An exposed loop glutamate is the most distinctive feature of this site: a negative charge ringed by small and greasy neighbours, with a second acid close by. It belongs to a DUF386 domain-containing protein from Planctomycetota, the target here. The binder is an antibody Fv, made of a heavy-chain domain (VH) and a light-chain domain (VL). All structures and outcomes below are computed, not measured: they are predictions of binding taken from a model's own scoring of the interface.

Target: MIIDRLSRAAQYRCLSPHISKAIDFITRADVETLACGEYELDGRSVYGIVQEYDTILSGENQLSRGTWEAHRKYIDLQLVVSGREGIGWADISTLAAGDYNSQQDFMPLVGDGHVLTLVAGSFMLLYPWDGHMPRLAVGEPEHVRKVVVKITYEDSSRG

Starting design: VH: QVQLQQSGAELARPGASVKLSCKASGYSFSDSIINWVKQRTGQGLEWIGEISLFFDLIYYNEKFKGKATLTADKSSSTAYMQLSSLTSEDSAVYFCTRRRRLTSSGKLPKEYWGQGTLVTVSA VL: QAVVTQESALTTSPGETVTLTCRSSTGAVTAFNSANWVQEKPDHLFTGLIGGTSNRLPGVPARFSGSLIGDKAALTITGAQTEDEAIYFCALRFSTTLVFGGGTKLTVL

Computed backbone of the complex, before any changes:
């Protein structure tokens, strides 16, 4: 897991060509005014999603009662453009995994972890081993504009 | 009341540098997106670059990399553009523009233009 | 770098509808290019009109509208006024780069 400021995003271009394309997208000068929807950056290998929603008021037990998620096909790059969002984070080895849905690239998990706060101009890079729970309110619920870039994960363990 | 006040005309010699200023008032300077635009006499507009003060990002037209340097001073609510290694092709009127960063969907903020700064590079 | 092309000059009359266009050398203009329109009146009086292709900026008269028509961005003035005589620039975004067109001189007789 990586968490950093948009102003320092360029240093992560070296991680892969696909991540570099994701960095190009989130560093667009007009990122705040892009219409909600999907944007193909390299077909389905790298694509962006611009979305808006209200964060959900989190109770004391939201992490332990809620559904965590992880992905196998894609790395998530998640940028908060406006508002604030709490994102639960834990390594998937500390969570109890449910069945992976390959059509949705979605693995539900249950357990506990930590809330990380993303303010506007902050991003997270979430690999397949990064369990996360998005959309959490930081204090009161607020409106969030978010960019998610889906980046094809290449398993380097294949040697 | 939102305003943009640019610095006065500059007369410079070839090879010198000048630093133009653009003082903003009204809403928070840290929410500003400042653009710089060049207009030579009888010609169209050329985009030089943009600074996003909230994200601390600076974007340049490739043509102006090495020519223009964009900075800002948040304590004085002033954006700056330095032009280096001046030539006669740098003689122009330079504008700063300001818009507020978007904090909610569907509403674009008003775009404000400074009055322009004339730069004359004499032989 | 992309070239953005506009009509050099157009003439209309008060009350007429006129459409200015903005073309990209790289292909069709889309919402991804976030077309902007700016009006220049004498003595460097610039007024932003349209942003994000179709969004009228605050304080801009309702007769101004932005759209995509075919492969081009367009500024339409519905019911032109004599005060609309000006130079109109479009600007298109290409990722981190903004490119201005050459401007259209609109004459209103």
């Amino acid at each position: 897991m990586i968490i950093d400021r948009l102003s320092r995003a360029a240093q992560y271009r070296c991680l892969s060509p696909h991540i570099s394309k994701a960095i190009d997208f989130i560093t667009r000068a007009d990122v705040e005014t892009l219409a909600c929807g999907e944007y193909e950056l390299d077909g389905r290998s790298v694509y962006g999603i611009v979305q808006e929603y209200d964060t959900i008021l989190s109770g004391e037990n939201q992490l332990s009662r809620g559904t965590w998620e992880a992905h196998r096909k894609y790395i998530d790059l998640q940028l908060v453009v406006s508002g604030r969002e709490g994102i639960g984070w834990a390594d998937i080895s500390t969570l109890a995994a449910g069945d992976y849905n390959s059509q949705q690239d979605f693995m539900p998990l249950v357990g506990d972890g930590h809330v990380l706060t993303l303010v506007a101009g902050s991003f997270m890079l979430l690999y397949p081993w990064d369990g996360h729970m998005p959309r959490l309110a930081v204090g009161e619920p607020e409106h969030v504009r978010k960019v998610v870039v889906k980046i094809t994960y290449e398993d380097s363990s294949r040697g | 009341q939102v305003q943009l006040q640019q610095s006065g005309a500059e007369l410079a010699r070839p090879g010198a540098s000048v630093k133009l200023s653009c003082k903003a008032s009204g809403y928070s300077f840290s929410d500003s997106i400042i653009n710089w635009v060049k207009q030579r006499t009888g010609q169209g507009l050329e985009w030089i670059g943009e600074i996003s003060l909230f994200f601390d990002l600076i974007y340049y037209n490739e043509k102006f990399k090495g020519k223009a340097t964009l900075t800002a001073d948040k304590s004085s609510s002033t954006a700056y553009m330095q032009l280096s290694s001046l030539t006669s092709e740098d003689s122009a009127v330079y504008f700063c523009t300001r818009r507020r960063r978007l904090t909610s969907s569907g509403k674009l903020p008003k775009e404000y233009w400074g009055q322009g700064t004339l730069v004359t590079v004499s032989a | 770098q992309a070239v953005v092309t506009q009509e050099s000059a157009l003439t209309t009359s008060p009350g007429e509808t006129v459409t200015l266009t903005c073309r990209s050398s790289t292909g069709a203009v889309t919402a991804f290019n976030s077309a902007n329109w700016v009006q220049e009146k004498p003595d460097h009086l610039f007024t932003g009109l349209i942003g994000g292709t179709s969004n009228r900026l605050p304080g801009v008269p309702a007769r101004f509208s932005g759209s995509l028509i075919g492969d081009k961005a367009a500024l339409t003035i519905t019911g032109a006024q004599t005060e609309d005589e000006a130079i109109y620039f479009c600007a298109l975004r290409f990722s981190t780069t903004l490119v201005f067109g050459g401007g259209t001189k609109l004459t209103v007789l």

Residues are numbered sequentially along each chain. The glutamate is target Glu32, and the nearby acid is target Asp30. In the starting model, VH Arg101 formed a salt bridge with Glu32, while VH Phe54 and Phe55 lay against target Ala120, Leu6, Glu32 and Gly121. On the other side, VL Phe32 rested against target Phe25, Arg28 and Tyr39, and VL Ser34 hydrogen-bonded to Asp30. Each step below was compared with the best design so far, the incumbent.

## Step 1: VH Phe54→Tyr/Arg99→Leu

These edits changed two VH loops, CDR-H2 and CDR-H3. The pair was expected to be a much weaker binder, so the starting design remained the incumbent. Phe54 had packed against target Ala120, and Arg99 had only brushed target Ala29. The model gave no trustworthy placement for the edited binder, so new contacts cannot explain the drop. One possible reason is that tyrosine's added hydroxyl suited the greasy spot beside Ala120 poorly, but the edits were not separated.

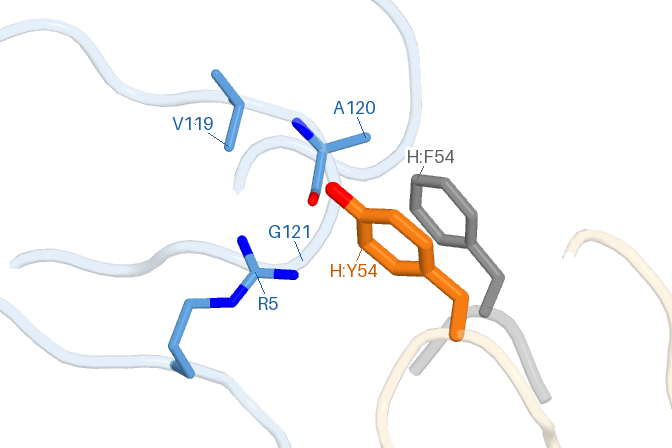
VH Phe54→Tyr laid onto the earlier design's pose, with the old side chain gray, the new one orange, and target Arg5, Val119, Ala120 and Gly121 blue. Dashes in these pictures mark polar contacts in a single prediction; a bond that most other predictions lack is treated as absent in the text.

## Step 2: VH Asp56→Glu/VL Phe32→Met

This pair outperformed the starting design in silico and became the incumbent. VL Phe32, in CDR-L1, had packed against target Phe25, Arg28 and Tyr39, and its backbone hydrogen-bonded to Arg28. Met32 kept that bond and the contacts with Phe25 and Tyr39, but not the packing on Arg28. VH residue 56 grazed target Ser7 before and after. Elsewhere, the VH Arg99 side chain gained a hydrogen bond to the backbone of target Ala29. Methionine is greasy and flexible, which may suit the two aromatic target residues, though the gain belongs to the pair.

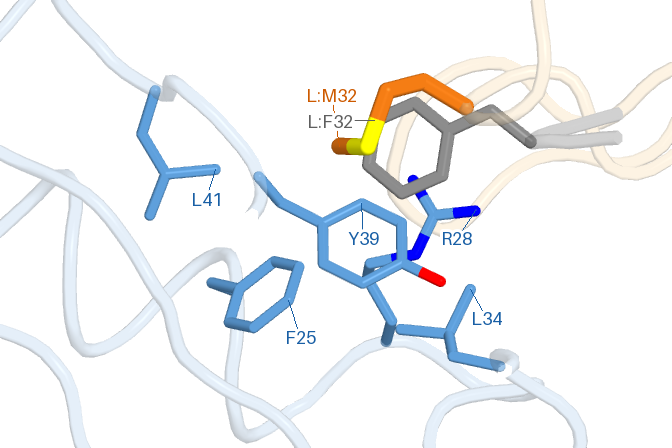
VL Phe32→Met beside target Phe25, Arg28, Leu34, Tyr39 and Leu41.

## Step 3: VH Ile33→Asn/Leu57→Tyr

The modelled interface deteriorated sharply with these edits, and the incumbent stood. Ile33, in CDR-H1, had made slight contact with target Glu32, whereas Leu57, in CDR-H2, had packed on target Leu6 and Ser7. Again the model could not settle on a reliable arrangement, which leaves no new contacts to interpret. Tyrosine is much bulkier than leucine and may have fitted badly beside Leu6 and Ser7, but asparagine could equally have contributed.

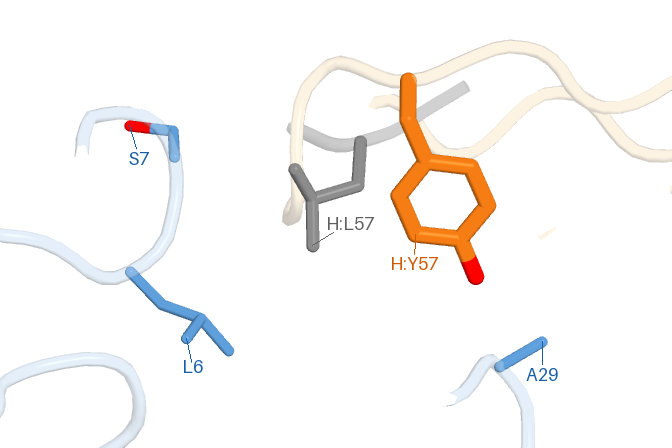
VH Leu57→Tyr beside target Leu6, Ser7 and Ala29.

## Step 4: VH Arg101→Asn/Leu102→Ala

By the score, this CDR-H3 pair was inferior to the incumbent, which was kept. Arg101 had formed a salt bridge with target Glu32 and a side-chain hydrogen bond to the backbone of target Val81; Asn101 merely grazed Glu32. Ala102 retained the backbone hydrogen bond to Glu32 and the packing there, but lost Leu102's contact with target Thr33. VH Arg99 picked up a salt bridge with Glu32, so the acid was not left unpaired. Both new side chains were smaller, and lost contact surface is a plausible cause.

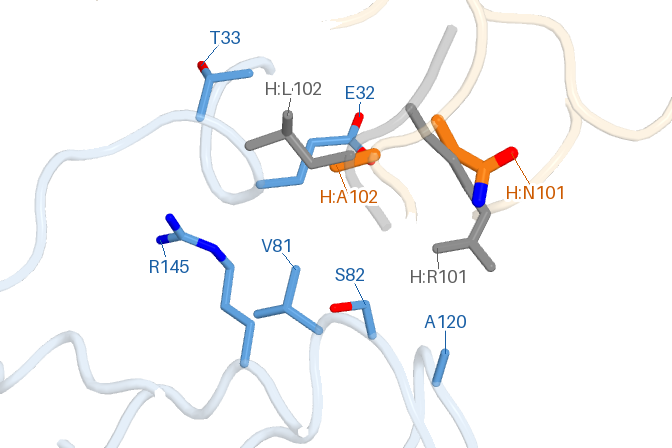
VH Arg101→Asn/Leu102→Ala beside target Glu32, Thr33, Val81, Ser82, Ala120 and Arg145.

## Step 5: VH Phe55→Leu

Tested alone, this edit was expected to give a weaker binder, and the incumbent was unchanged. Phe55 had packed across target Leu6, Glu32 and Gly121, while Leu55 held on to Leu6 only. The effects spread: Arg101 lost its salt bridge with Glu32 and its bond to the Val81 backbone, and Leu102 lost Thr33. Leucine lacks the broad, flat ring of phenylalanine, which probably explains why it covered less of the target.

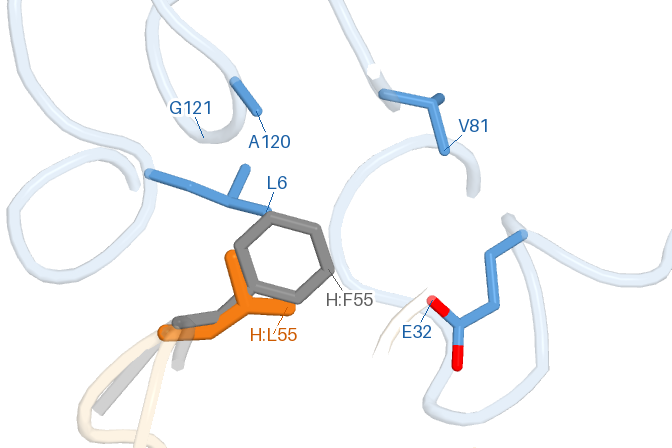
VH Phe55→Leu beside target Leu6, Glu32, Val81, Ala120 and Gly121.

## Step 6: VH Ile33→Thr/Glu50→Leu

The modelled interface improved, and this design became the incumbent. Little changed at the edited positions: residue 33 still touched target Glu32 lightly, and residue 50 did the same with target Ala29. Elsewhere, VH Tyr59 gained packing on target Arg28, but Arg99 lost its bond to the Ala29 backbone, and Arg101 lost both its salt bridge with Glu32 and its bond to the Val81 backbone. These contacts do not account for the gain, and neither edit can be credited alone.

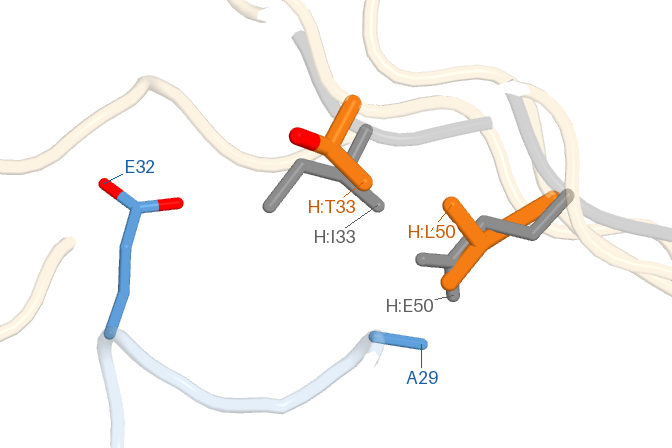
VH Ile33→Thr/Glu50→Leu beside target Ala29 and Glu32.

## Step 7: VL Met32→Val/Ser34→His

Against the incumbent, this CDR-L1 pair underperformed badly in silico and was dropped. Met32 had packed on target Phe25 and Tyr39, with its backbone bonded to Arg28; Val32 lost all of this and only skimmed target Asp30. His34 exchanged Ser34's hydrogen bond to Asp30 for one to target Thr33, and packed on both residues. VH Arg101 regained its salt bridge with Glu32, yet the prediction still fell. Valine is shorter than methionine and may not have reached the aromatic pair.

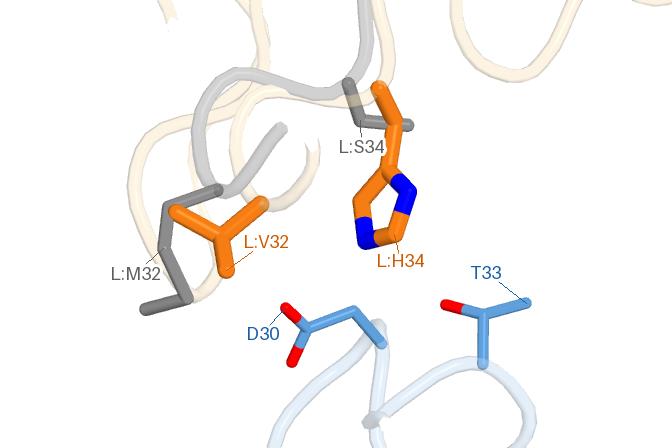
VL Met32→Val/Ser34→His in the new pose, with the old binder laid onto it, beside target Asp30 and Thr33.

## Step 8: VH Phe54→Glu/Leu102→Asn

This pair was predicted to bind far more weakly, leaving the incumbent in place. Glu54 still packed on target Ala120, and its backbone gained a hydrogen bond to target Arg5. Asn102 gave up Leu102's backbone bond to Glu32 and its packing there, moving to target Arg145. Thr33 of VH gained a hydrogen bond to Glu32 and Phe55 gained contact with Val81 and Ala120, while Tyr59 lost Arg28. Putting polar groups where two greasy ones had been is a likely cause, but the shares of the two edits are unknown.

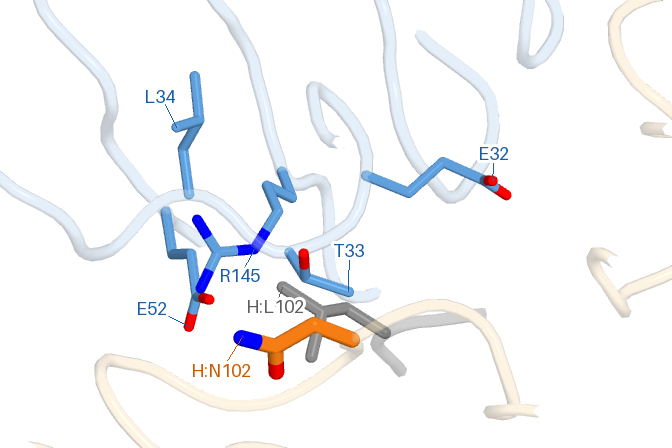
VH Leu102→Asn in the new pose, with the old binder laid onto it, beside target Glu32, Thr33, Leu34, Glu52 and Arg145.

## Step 9: VL Gly51→Gln

This single framework edit was superior by the score, and the design carrying it became the incumbent. Gly51 had no lasting contact with the target; Gln51 reached target Thr33, though only lightly. Glycine has no side chain to offer, so the longer, polar glutamine may have helped simply by extending the interface towards a polar residue. The contact is slim for the size of the gain.

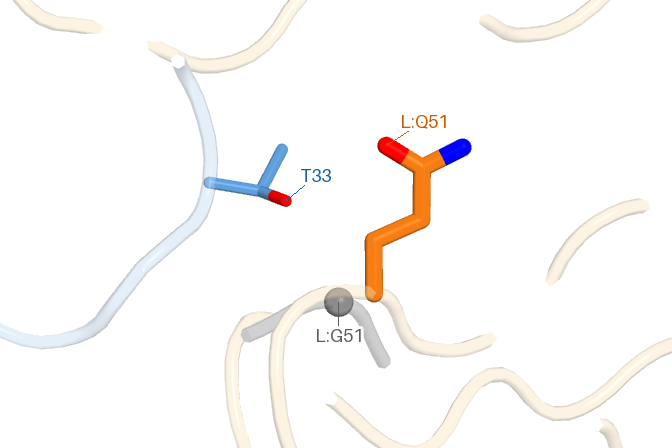
VL Gly51→Gln beside target Thr33.

## Step 10: VH Phe54→Gln/Phe55→Leu

With both phenylalanines replaced, the modelled interface deteriorated greatly, and the incumbent held. The binder shifted on the target. Gln54 hydrogen-bonded to Glu32 and packed on Ser82 and Ala120, while Leu55 left Leu6 and Gly121 for Val81 and Ala120, keeping Glu32. VH Thr33 and Ser52 also bonded to Glu32, and VH Glu56 formed a salt bridge with Arg5. In exchange, Tyr59 lost its packing on Thr27 and Arg28, and Arg99 lost its salt bridge with Glu32. The new polar links apparently did not make up for the lost aromatic surface.

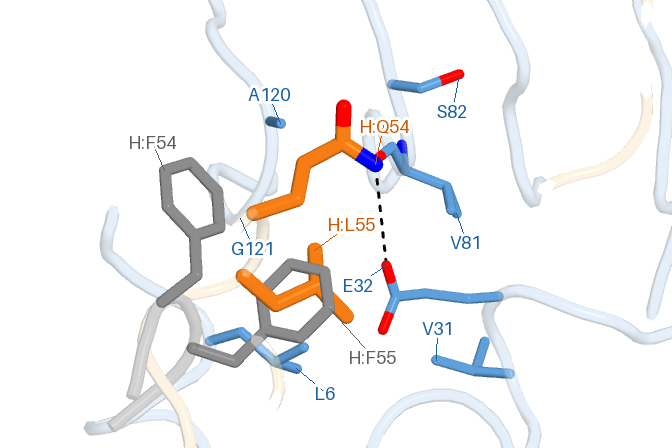
VH Phe54→Gln/Phe55→Leu beside target Leu6, Val31, Glu32, Val81, Ser82, Ala120 and Gly121.

## Step 11: VH Phe54→Arg

On its own, this edit was expected to make a much weaker binder, and it was not carried forward. Arg54 kept its packing on Ala120 and gained a side-chain hydrogen bond to the Val81 backbone. VH Thr33 bonded to Glu32, and Phe55 moved onto target Val31 and Val81. However, Tyr59 lost Thr27 and Arg28, and Arg99 lost its salt bridge with Glu32. A charged side chain probably suited the spot beside Ala120 less well than a greasy aromatic one.

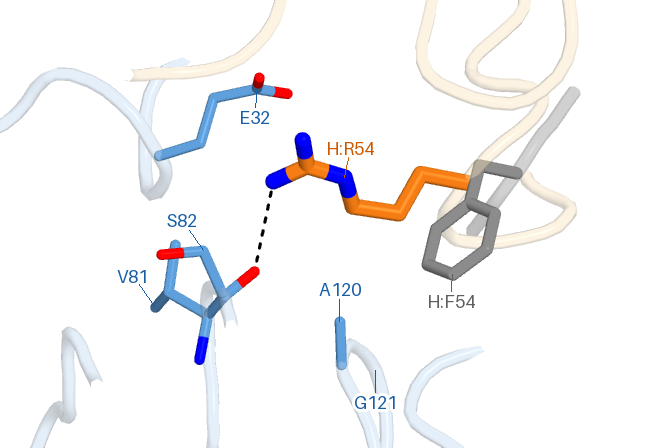
VH Phe54→Arg beside target Glu32, Val81, Ser82, Ala120 and Gly121.

## Step 12: VL Ala31→Val/Ser34→Arg

This pair was far inferior by the score, so the incumbent stayed. Ala31 had packed on target Tyr39, but Val31 had no lasting contact. Arg34 looked productive, with a salt bridge to Asp30, hydrogen bonds to Thr33 and packing on Leu34. Yet it also sat near target Arg28, as did VL Arg93, and like charges repel, which may have offset the gains. VH Tyr59 lost Arg28 and VH Leu102 lost Ser82.

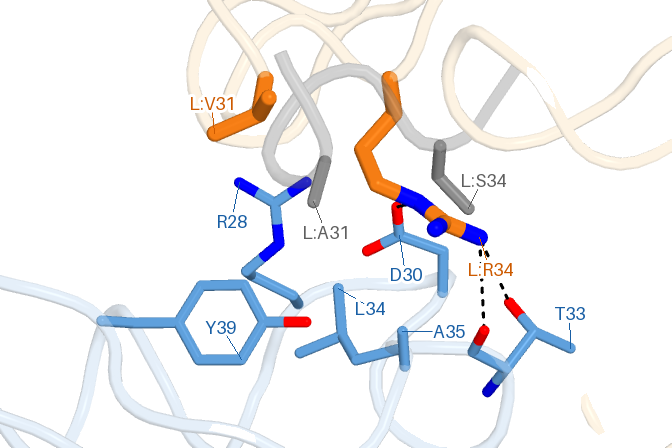
VL Ala31→Val/Ser34→Arg beside target Arg28, Asp30, Thr33, Leu34, Ala35 and Tyr39.

## Step 13: VH Leu57→Lys/Ser104→Gly

The pair underperformed the incumbent in silico and was set aside. Leu57 had packed on Ser7, whereas Lys57 only grazed Thr27. Ser104 had lightly touched target Gly83, Glu142 and His143, of which Gly104 kept only His143. Swapping a greasy side chain for a charged one may have cost the packing at position 57, though the loss at 104 could also have mattered.

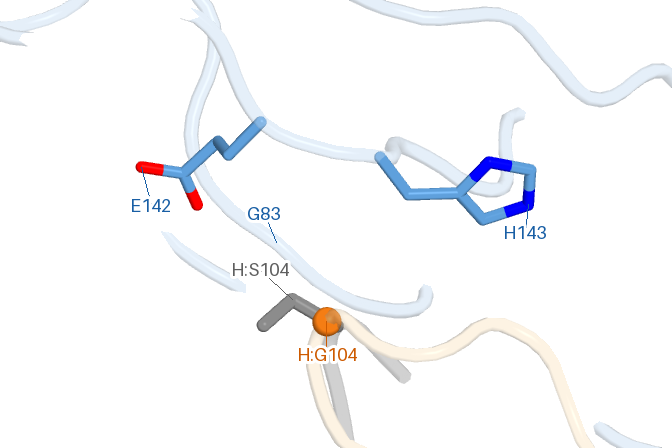
VH Ser104→Gly beside target Gly83, Glu142 and His143.

## Step 14: VH Leu50→Glu/VL Thr96→Asn

This pair was predicted to be a stronger binder than the incumbent and replaced it. The VH edit restored the starting residue at position 50, where contact with Ala29 stayed slight. VL residue 96 had no lasting contact in either form. Elsewhere, the VL Asn55 side chain gained a hydrogen bond to the Thr33 backbone, while VH Tyr59 lost its packing on Thr27. The edited residues' own contacts do not explain the improvement.

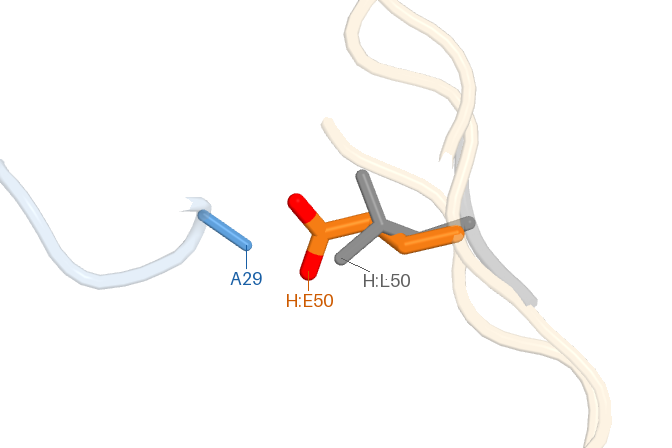
VH Leu50→Glu beside target Ala29.

## The final design

The last incumbent was the overall best, and was predicted to be a far stronger binder than the start. It differed by VH Ile33→Thr/Asp56→Glu and VL Phe32→Met/Gly51→Gln/Thr96→Asn.

Final design: VH: QVQLQQSGAELARPGASVKLSCKASGYSFSDSTINWVKQRTGQGLEWIGEISLFFELIYYNEKFKGKATLTADKSSSTAYMQLSSLTSEDSAVYFCTRRRRLTSSGKLPKEYWGQGTLVTVSA VL: QAVVTQESALTTSPGETVTLTCRSSTGAVTAMNSANWVQEKPDHLFTGLIQGTSNRLPGVPARFSGSLIGDKAALTITGAQTEDEAIYFCALRFSNTLVFGGGTKLTVL

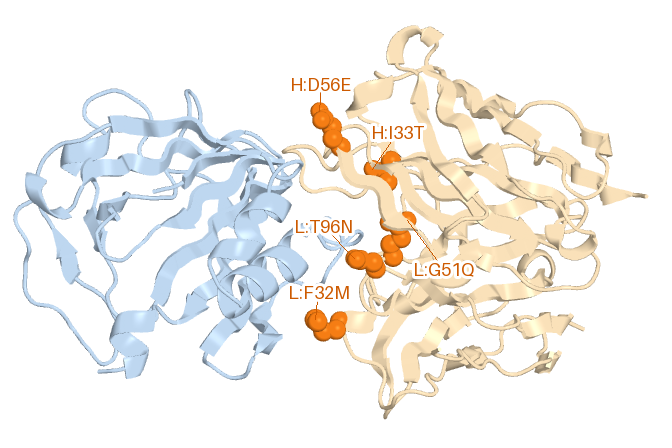
The whole final complex, with the target pale blue, the binder pale orange, and side chains that differ from the start shown as orange spheres.

## What this target wants from a binder

The predictions favored a greasy VH surface around the charged loop. Phenylalanine was preferred at VH 54, beside Ala120: arginine alone was much worse, and tyrosine, glutamate and glutamine all failed in pairs. VH 55 also favored phenylalanine, since leucine alone weakened the prediction. Leucine looked best at VH 57 and 102, but every alternative there was tested alongside another edit.

Glu32 favored a positive partner. In the final model that was VH Arg99; Arg101 no longer held the salt bridge, so that particular pairing did not seem essential. Extra polar bonds to Glu32 did not rescue designs that had lost Phe54.

On the VL side, the predictions favored methionine at 32, near Tyr39, and a small serine at 34, bonded to Asp30. Larger histidine and arginine did poorly at 34, though always in pairs. Glutamine at VL 51, beside Thr33, was the one gain traced to a single edit.

The things to avoid, then, are charge in place of Phe54, trimming Phe55, and added positive charge near Arg28, the last with more doubt. The benefits seen with VH 33, 50 and 56 and VL 96 remain tied to their paired edits.